# Antibody Fv designs against a bacterial acyl-CoA-binding protein

Target, a bacterial acyl-CoA-binding protein: MSDLASLFQTAQDEVVKLNDAPDVQTKLKLYALFKQASEGDVSGDRPGAINFVAQAKYDAWAKLKGVSSDGAKQQYIDLVEELKRNDS

Starting Fv: VH: EVQLVESGGGVVQPGGSLRLSCVASGFIFSISEDNWVRQAPGKGLEWVAFVIEINNKEYYAESVRGRFTISRDDSKNTVFLQMDSLRPEDTAIYYCAKDQEPLSSQDSGSLEQHWGQGTLVTVSS VL: QSALTQPASVSGSPGQSITISCTGTSSDVGALDSVSWYRQHPGEAPKAIIFDVNKRPSGISNRFSGSKFGNTASLTISGLQAEDEADYYCAAYTAKGKWLFGGGTKVTVL

Modelled complex:
């Protein structure tokens, strides 16, 4: 059983328990890291401009093109640990 | 489960003001677009305003521009509609509606849309 | 200027399919994949049933499907059931940040 996979799952469980919600850019980064770790590089068509949230999610994920699954997991874990340190 | 509760409706004279609130409860890790939509008695739906969490950009229907202001208090997960210079044609049930994109690991990425039950605003002399 | 045009009413028998049209201009409907459909039962808040022309929110039956051709979007309800009797509204966003609604279509199940 991989320690990285276990730590990644733990980070996912902990982030929804924060007292302070992260700002929107941090939420997008967490989403993008999760998608990169789980599904690899972004796929599918970029959503149309009127779909602001969907487009932002696609663009955040696209910025991670080429990051390995394990690299994305580690970045996700590190970001959640940072958020926990700053949580009220 | 996300739930939306509107409040602040009531009866007011033309030229008066009201402030509507829409309090959301439920999952907090989402990115949202917050809307006010109104429905005059016996009539269809009319969009009023929306604000987008991504950039806090505000959009207004022409019929309310300059009189209504949409805003958000992220710390209380609340959206407001400040209505000034009210007119009889503003009489309607006002719904808040929230389009949410969940960000948690287990979500499908499907759009989730939620509507409150509405709050009645009556503008009459 | 122009609202989205829907028929005032559409009816069908249980088990049949019906289609509701929503027509606008190229800037309202034709150019963007922005059309949404909302169902409203009497006395209730509206509920989204289709977004982005043909996508269903979570929990919406696959009996509801959407499409677009030219400046007309369509909502199709297959396997019509009594609970489908409601008002249906189309809506579209424009590039100028406006949300246009249709006038609504009353669906009657015979």
């Amino acid at each position: 059983m991989s320690d990285l996979a276990s730590l990644f799952q733990t980070a996912q469980d902990e982030v929804v328990k924060l007292n302070d919600a992260p700002d929107v850019q941090t939420k997008l980064k967490l989403y993008a890291l999760f998608k990169q770790a789980s599904e690899g590089d972004v796929s599918g068509d970029r959503p149309g401009a009127i779909n602001f949230v969907a487009q932002a999610k696609y663009d955040a994920w696209a910025k991670l093109k080429g990051v390995s699954s394990d690299g994305a997991k580690q970045q996700y874990i590190d970001l959640v640990e940072e958020l926990k340190r700053n949580d009220s | 489960e996300v739930q939306l509760v509107e409040s602040g409706g009531g009866v007011v004279q033309p030229g008066g003001s009201l402030r509507l609130s829409c309090v959301a409860s439920g999952f907090i890790f989402s990115i949202s677009e917050d809307n006010w939509v109104r429905q005059a008695p016996g009539k269809g739906l009319e969009w009023v305003a929306f604000v987008i969490e991504i950039n806090n950009k505000e959009y207004y229907a022409e019929s309310v521009r300059g009189r209504f202001t949409i805003s958000r208090d992220d710390s209380k997960n609340t959206v407001f509609l400040q209505m000034d210079s009210l007119r009889p044609e503003d009489t309607a049930i006002y719904y808040c509606a929230k389009d949410q994109e969940p960000l948690s690991s287990q979500d499908s990425g499907s759009l989730e849309q939620h509507w409150g039950q509405g709050t009645l605003v009556t503008v009459s002399s | 200027q122009s609202a989205l045009t829907q028929p005032a009413s559409v009816s069908g028998s249980p088990g049949q399919s019906i289609t509701i049209s929503c027509t606008g201009t190229s800037s309202d409907v034709g150019a963007l994949d922005s059309v949404s459909w909302y169902r409203q039962h009497p006395g209730e808040a509206p509920k989204a049933i289709i977004f982005d022309v043909n996508k269903r929110p979570s929990g919406i039956s696959n009996r509801f499907s959407g499409s677009k051709f030219g400046n007309t979007a369509s909502l199709t309800i297959s396997g019509l059931q009594a609970e489908d009797e409601a008002d249906y509204y189309c809506a579209a966003y424009t590039a100028k940040g406006k949300w246009l609604f249709g006038g609504g279509t009353k669906v009657t199940v015979l």

The site was largely helical and mixed nonpolar side chains with lysines. In the starting design, CDR-H1 lay against target Val16, Val24, Lys27, Leu28 and Val53. CDR-H2 covered target Phe52 and Ala56 and formed a salt bridge to Lys27, while CDR-H3 reached target Tyr31, Phe34 and Lys57.

Below, H: and L: mark the binder's heavy and light chains, each numbered sequentially, and unprefixed residues belong to the target. Each design was built from, and compared with, the best so far, called the reference. Every structure and binding outcome was computed, and nothing was measured.

Design 1. The binder received tyrosine in place of H:Phe29, in CDR-H1, and its predicted grip stayed about the same. The ring kept Val16 and exchanged Lys27 for Val15, Pro22 and Leu30. Elsewhere, H:Ile31 gained Lys27 and H:Glu33 gained Val53, while H:Leu103 lost Lys57. Either aromatic ring seemed acceptable, and phenylalanine was retained.

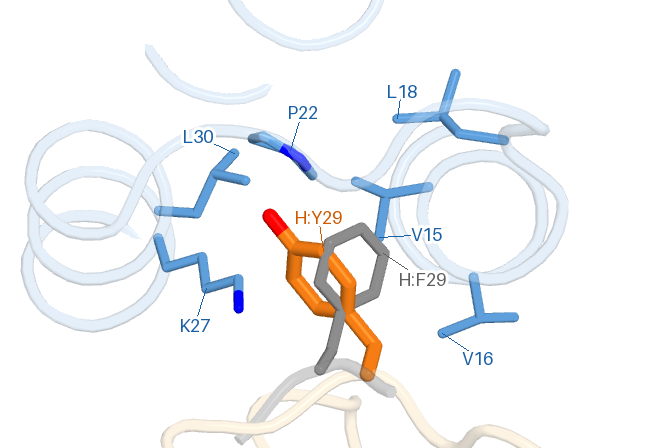
Tyrosine (orange) in place of H:Phe29 (gray), with target Val15, Val16, Pro22, Lys27 and Leu30 in blue. Only one of the repeated predictions is pictured each time, with dashes for its possible hydrogen bonds; the text counts only contacts that most of the models share.

Design 2. Valine in place of H:Ile54 (CDR-H2), with arginine in place of H:Glu101 (CDR-H3), was predicted to be affinity-enhancing. The shorter valine kept Ala56 and touched Phe52 instead of Val53. Arginine gave up the glutamate's salt bridge to Lys57 and rested against Val53, suggesting that the bridge was dispensable. Neither substitution could be credited alone, and both entered the reference.

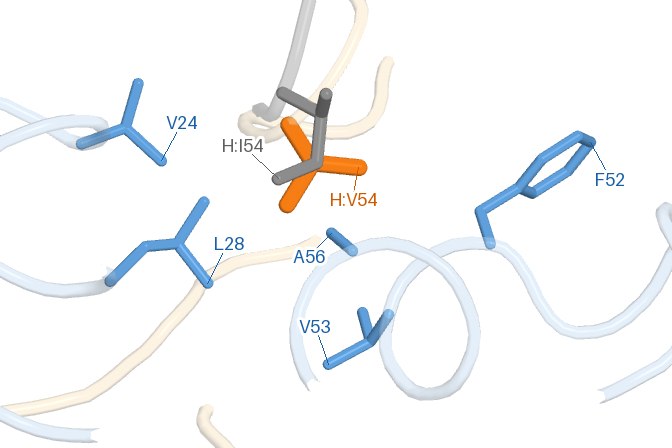
Valine in place of H:Ile54, with target Val24, Phe52, Val53 and Ala56.

Design 3. In the model, lysine in place of H:Ile31 (CDR-H1) and phenylalanine in place of H:Ile52 (CDR-H2) appeared to leave the Fv far worse at binding. In the reference, H:Ile31 met Leu28 and Val53, and H:Ile52 met Phe52. The variant could not be placed reliably, so a charge on a nonpolar patch and crowding by the larger ring were only possible causes. Both were discarded.

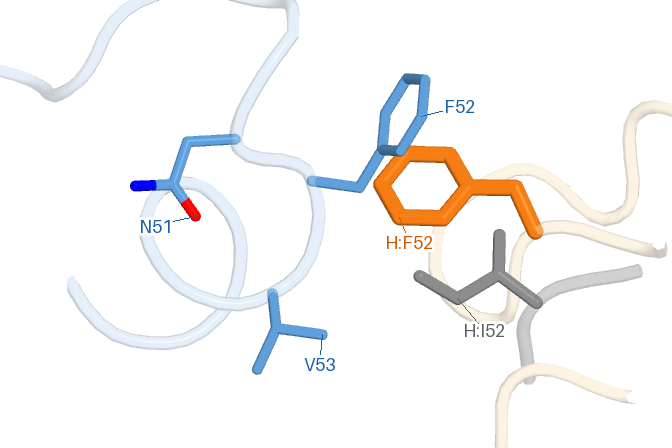
Phenylalanine in place of H:Ile52, overlaid on the reference pose, with target Asn51, Phe52 and Val53.

Design 4. With histidine in place of H:Ser104 (CDR-H3) and serine in place of L:Lys96 (CDR-L3), the reference was outperformed in predicted binding. H:Ser104 had made no consistent contact, whereas histidine grazed Gln12, Val16 and Phe34. The light-chain position had no lasting contact before or after, and H:Glu33 gained Val53. These modest changes did not clearly explain the result, but both substitutions were carried forward.

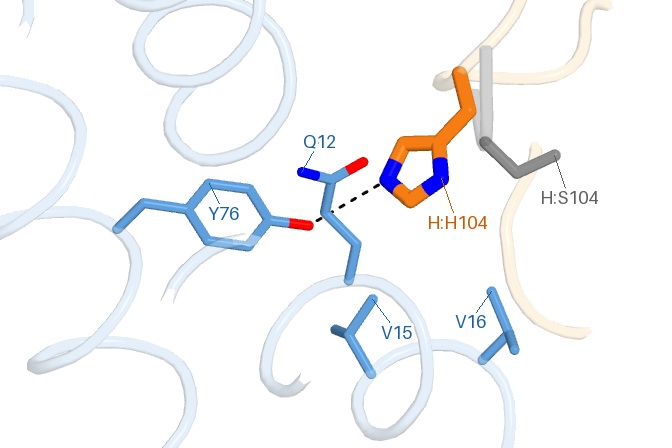
Histidine in place of H:Ser104, with target Gln12, Val15, Val16 and Tyr76.

Design 5. Incorporating tyrosine in place of H:Leu103 (CDR-H3) and serine in place of L:Thr94 (CDR-L3) reduced predicted affinity. Tyrosine kept Lys27 but traded Tyr31 for Leu30, which H:Phe29 no longer touched. The light-chain residue only brushed Ile50 in either form. The bulkier tyrosine may have competed with H:Phe29 for space, although its effect was not isolated. The reference stood.

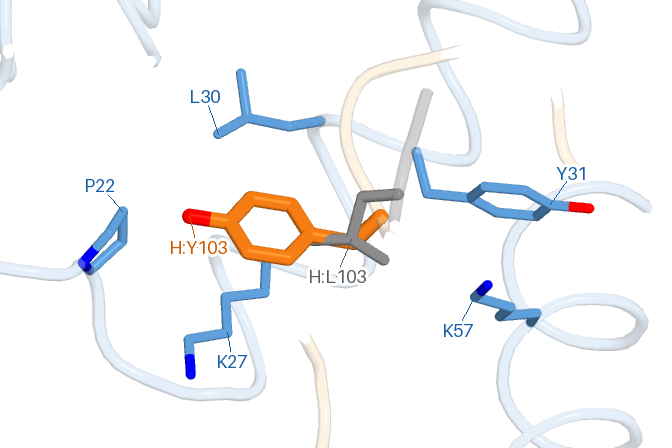
Tyrosine in place of H:Leu103, with target Lys27, Leu30, Tyr31 and Lys57.

Design 6. CDR-H3 was altered by glycine in place of H:Pro102, leaving the modelled grip much as it was. Proline had only skimmed Lys57, whereas glycine hydrogen-bonded to it through the backbone. Greater loop flexibility, or the accompanying loss of contact between H:Glu33 and Val53, may have offset that bond. Proline stayed.

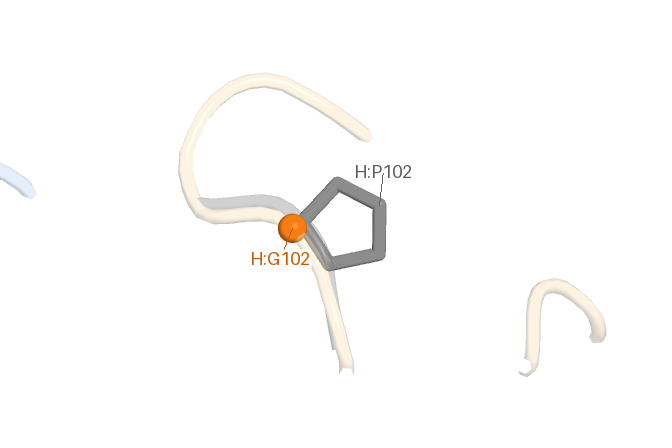
Glycine in place of H:Pro102, with no target residue near enough to be drawn.

Design 7. Proline in place of H:Ser108 (CDR-H3), with histidine in place of L:Leu32 (CDR-L1), was computed to be affinity-enhancing. Where serine had made no regular contact, proline sat against Ala54 and its backbone accepted a hydrogen bond from Lys57. Histidine lay against Ile50, as leucine had. Proline's rigid ring plausibly steadied the loop while adding nonpolar contact, though either substitution could have contributed. This became the reference.

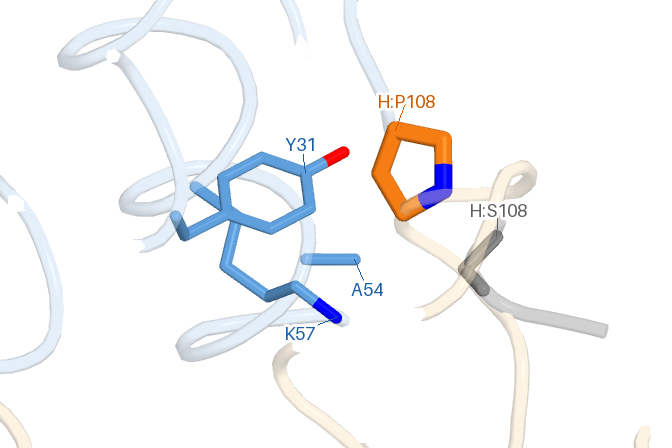
Proline in place of H:Ser108, with target Tyr31, Ala54 and Lys57.

Design 8. As modelled, proline in place of H:Val54 and tyrosine in place of H:Leu103 made a far worse binder. Valine had touched Val24, Phe52 and Ala56, and leucine had touched Lys27, but no trustworthy complex emerged for the variant. Proline restricts the backbone and may have distorted CDR-H2, while this tyrosine had already featured in one setback. Neither was kept.

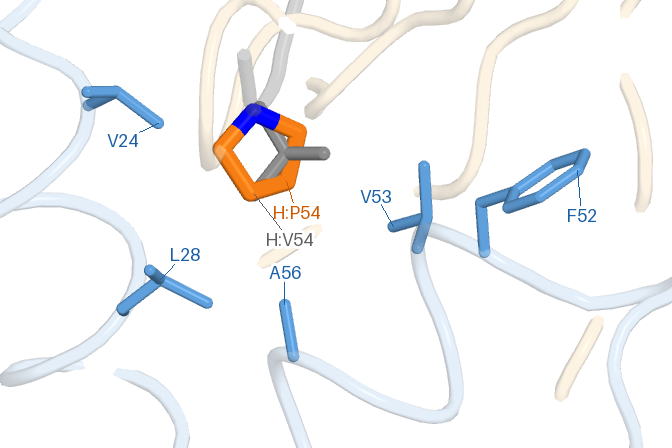
Proline in place of H:Val54, with target Val24, Leu28, Phe52, Val53 and Ala56.

Design 9. With leucine in place of H:Glu33 (CDR-H1) and methionine in place of H:His104, the reference remained by far the better predicted binder. Glutamate had rested on Val53, whereas leucine merely grazed Phe52. Methionine preserved the contacts that histidine by then made with Gln12 and Phe34, but met Tyr76 without histidine's hydrogen bond. A backbone bond that H:Pro102 had acquired to Lys57 also disappeared. Nonpolar bulk apparently could not replace these polar interactions.

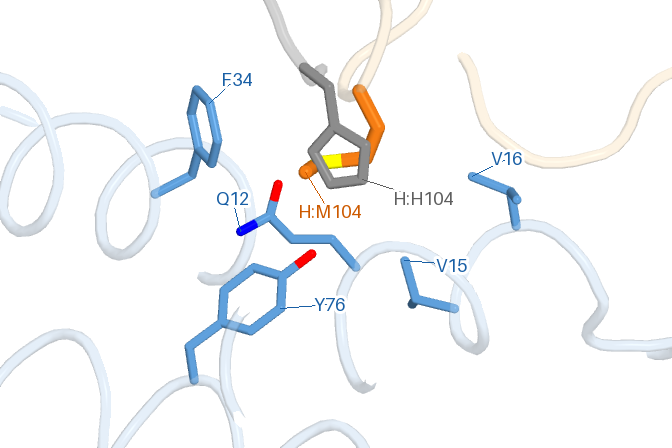
Methionine in place of H:His104, with target Gln12, Phe34 and Tyr76.

Design 10. Introducing threonine in place of H:Glu33 and aspartate in place of H:Leu103 sharply reduced predicted affinity. Threonine scarcely reached Val53, and H:Arg101 lost it. Aspartate left Lys27 for Tyr31 and a salt bridge with Lys57, while the backbone bond from H:Gln106 to Lys35 broke. The new charge pair presumably failed to repay the lost contacts and the cost of stripping water from a carboxylate. Both substitutions were dropped.

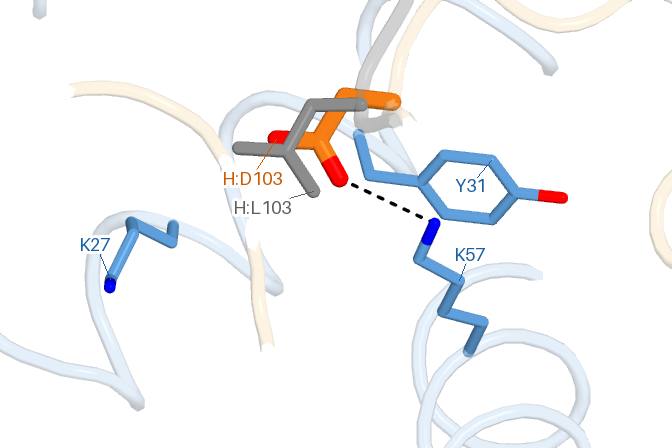
Aspartate in place of H:Leu103, with target Lys27, Tyr31 and Lys57.

Design 11. The binder took tyrosine in place of H:His104 and aspartate in place of H:Pro108, and its predicted grip loosened. Aspartate gave up Ala54 but hydrogen-bonded to Tyr31 and formed salt bridges with Lys35 and Lys57. Tyrosine held none of histidine's contacts, and H:Phe29 came away from Val15 and Val16. Those losses seemed to outweigh the added charge pairing, and the reference was unchanged.

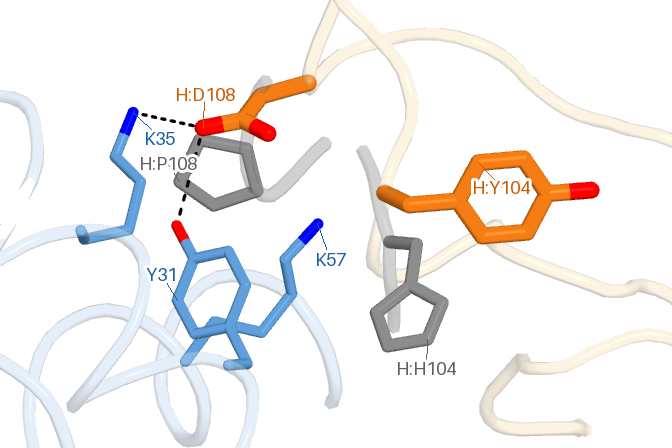
Aspartate in place of H:Pro108 and tyrosine in place of H:His104, with the reference overlaid on the new pose beside target Tyr31, Lys35 and Lys57.

Design 12. Leucine in place of H:Ile31 was predicted to be about affinity-neutral. Both isomers touched Val24, Lys27, Leu28 and Val53, suggesting that nonpolar bulk mattered more on this patch than where the side chain branched. Isoleucine remained.

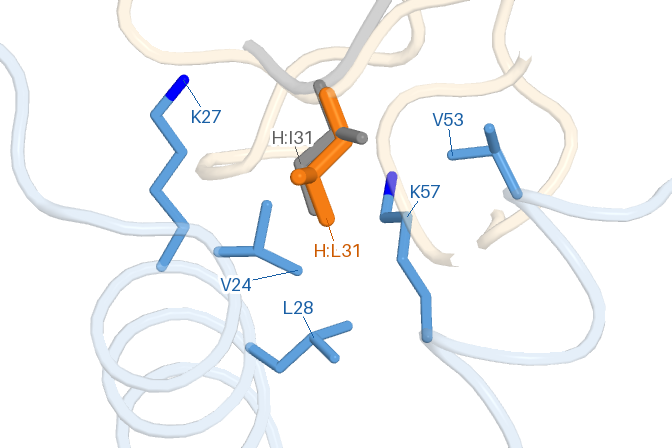
Leucine in place of H:Ile31, with target Val24, Lys27, Leu28 and Val53.

Design 13. In the model, tyrosine in place of H:Arg101 appeared to leave the Fv better at binding. Both residues lay against Val53, so the contacts alone did not explain the gain. A neutral ring may have covered the valine better while removing a positive charge near Lys57. Tyrosine joined the reference.

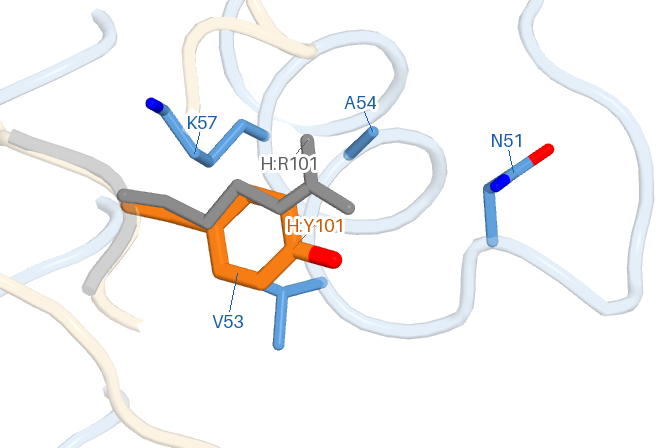
Tyrosine in place of H:Arg101, with target Asn51, Val53, Ala54 and Lys57.

Design 14. With arginine in place of H:His104 and serine in place of H:Pro108, the reference was much the better predicted binder and was retained. Arginine hydrogen-bonded to the Gln12 backbone but lost Phe34 and Tyr76. Serine kept none of proline's contacts with Ala54, Lys57 and Tyr58. Hydrogen bonds from H:Ser105 to Lys57 and from H:Gln106 to Lys35 also vanished, suggesting that much of CDR-H3 had been unseated.

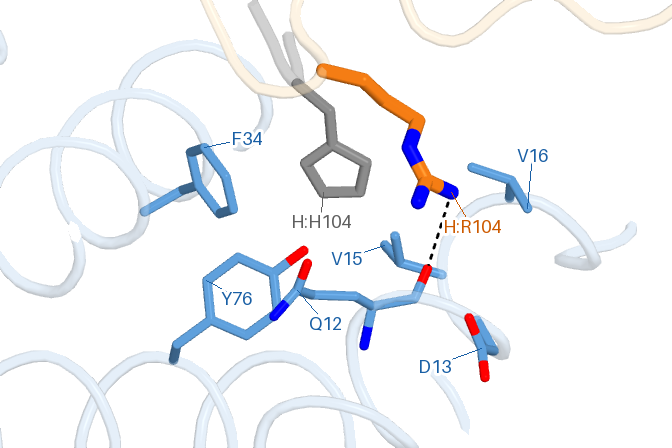
Arginine in place of H:His104, with target Gln12, Val16, Phe34 and Tyr76.

Design 15. Incorporating leucine in place of H:Ile52 and arginine in place of L:Tyr93 (CDR-L3) boosted predicted affinity. Leucine stayed against Phe52. Tyrosine had only brushed that ring, whereas arginine lay along Ile50 and Phe52 and hydrogen-bonded to the Ile50 backbone. Its long stem and polar tip plausibly suited this target loop, though the substitutions were not separated. H:Tyr59 also gained Phe52, while H:Glu33 and H:Val54 lost Val53. Both substitutions were kept.

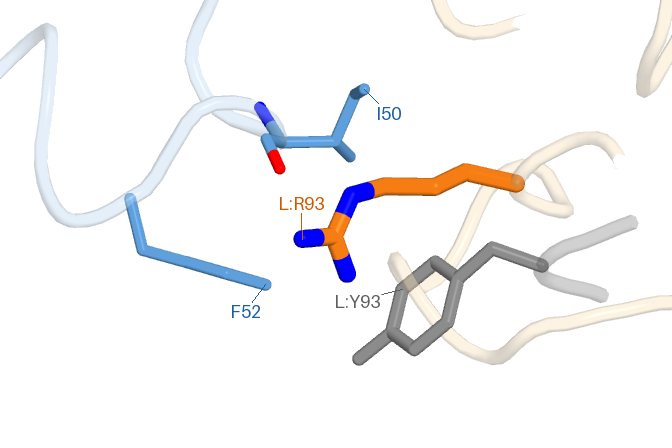
Arginine in place of L:Tyr93, with target Ile50 and Phe52.

Design 15 was the best overall, with a confidently modelled interface and far better predicted binding than the start. It had acquired H:Leu52, H:Val54, H:Tyr101, H:His104, H:Pro108, L:His32, L:Arg93 and L:Ser96.

Final Fv: VH: EVQLVESGGGVVQPGGSLRLSCVASGFIFSISEDNWVRQAPGKGLEWVAFVLEVNNKEYYAESVRGRFTISRDDSKNTVFLQMDSLRPEDTAIYYCAKDQYPLHSQDPGSLEQHWGQGTLVTVSS VL: QSALTQPASVSGSPGQSITISCTGTSSDVGAHDSVSWYRQHPGEAPKAIIFDVNKRPSGISNRFSGSKFGNTASLTISGLQAEDEADYYCAARTASGKWLFGGGTKVTVL

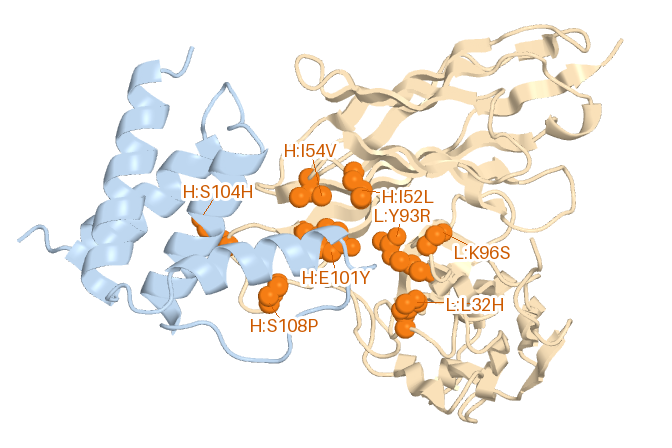
The final complex, with the target pale blue, the binder pale orange and side chains that differ from the start as orange spheres.

The predictions favored nonpolar coverage of the target's helices: an aromatic ring at H:29 against Val15 and Val16, isoleucine or leucine at H:31 against Leu28 and Val53, and aliphatic residues at H:52 and H:54 beside Phe52 and Val24. H:Ser30 and H:Glu53 held Lys27 but were never varied. L:Arg93 offered both packing and a backbone hydrogen bond at Ile50.

In CDR-H3, they favored tyrosine at H:101 over Val53, leucine at H:103 between Lys27 and Tyr31, histidine at H:104 bonding to Tyr76, and proline at H:108 against Ala54 and Tyr58, with the loop's backbone engaging Lys35 and Lys57. Only the gain from H:Tyr101 was isolated. The predictions disfavored designs that replaced H:Leu103, H:His104 or H:Pro108, even when salt bridges were gained, and those carrying H:Lys31 with H:Phe52, proline at H:54, or leucine or threonine at H:33. Each of these cautions rested on paired substitutions.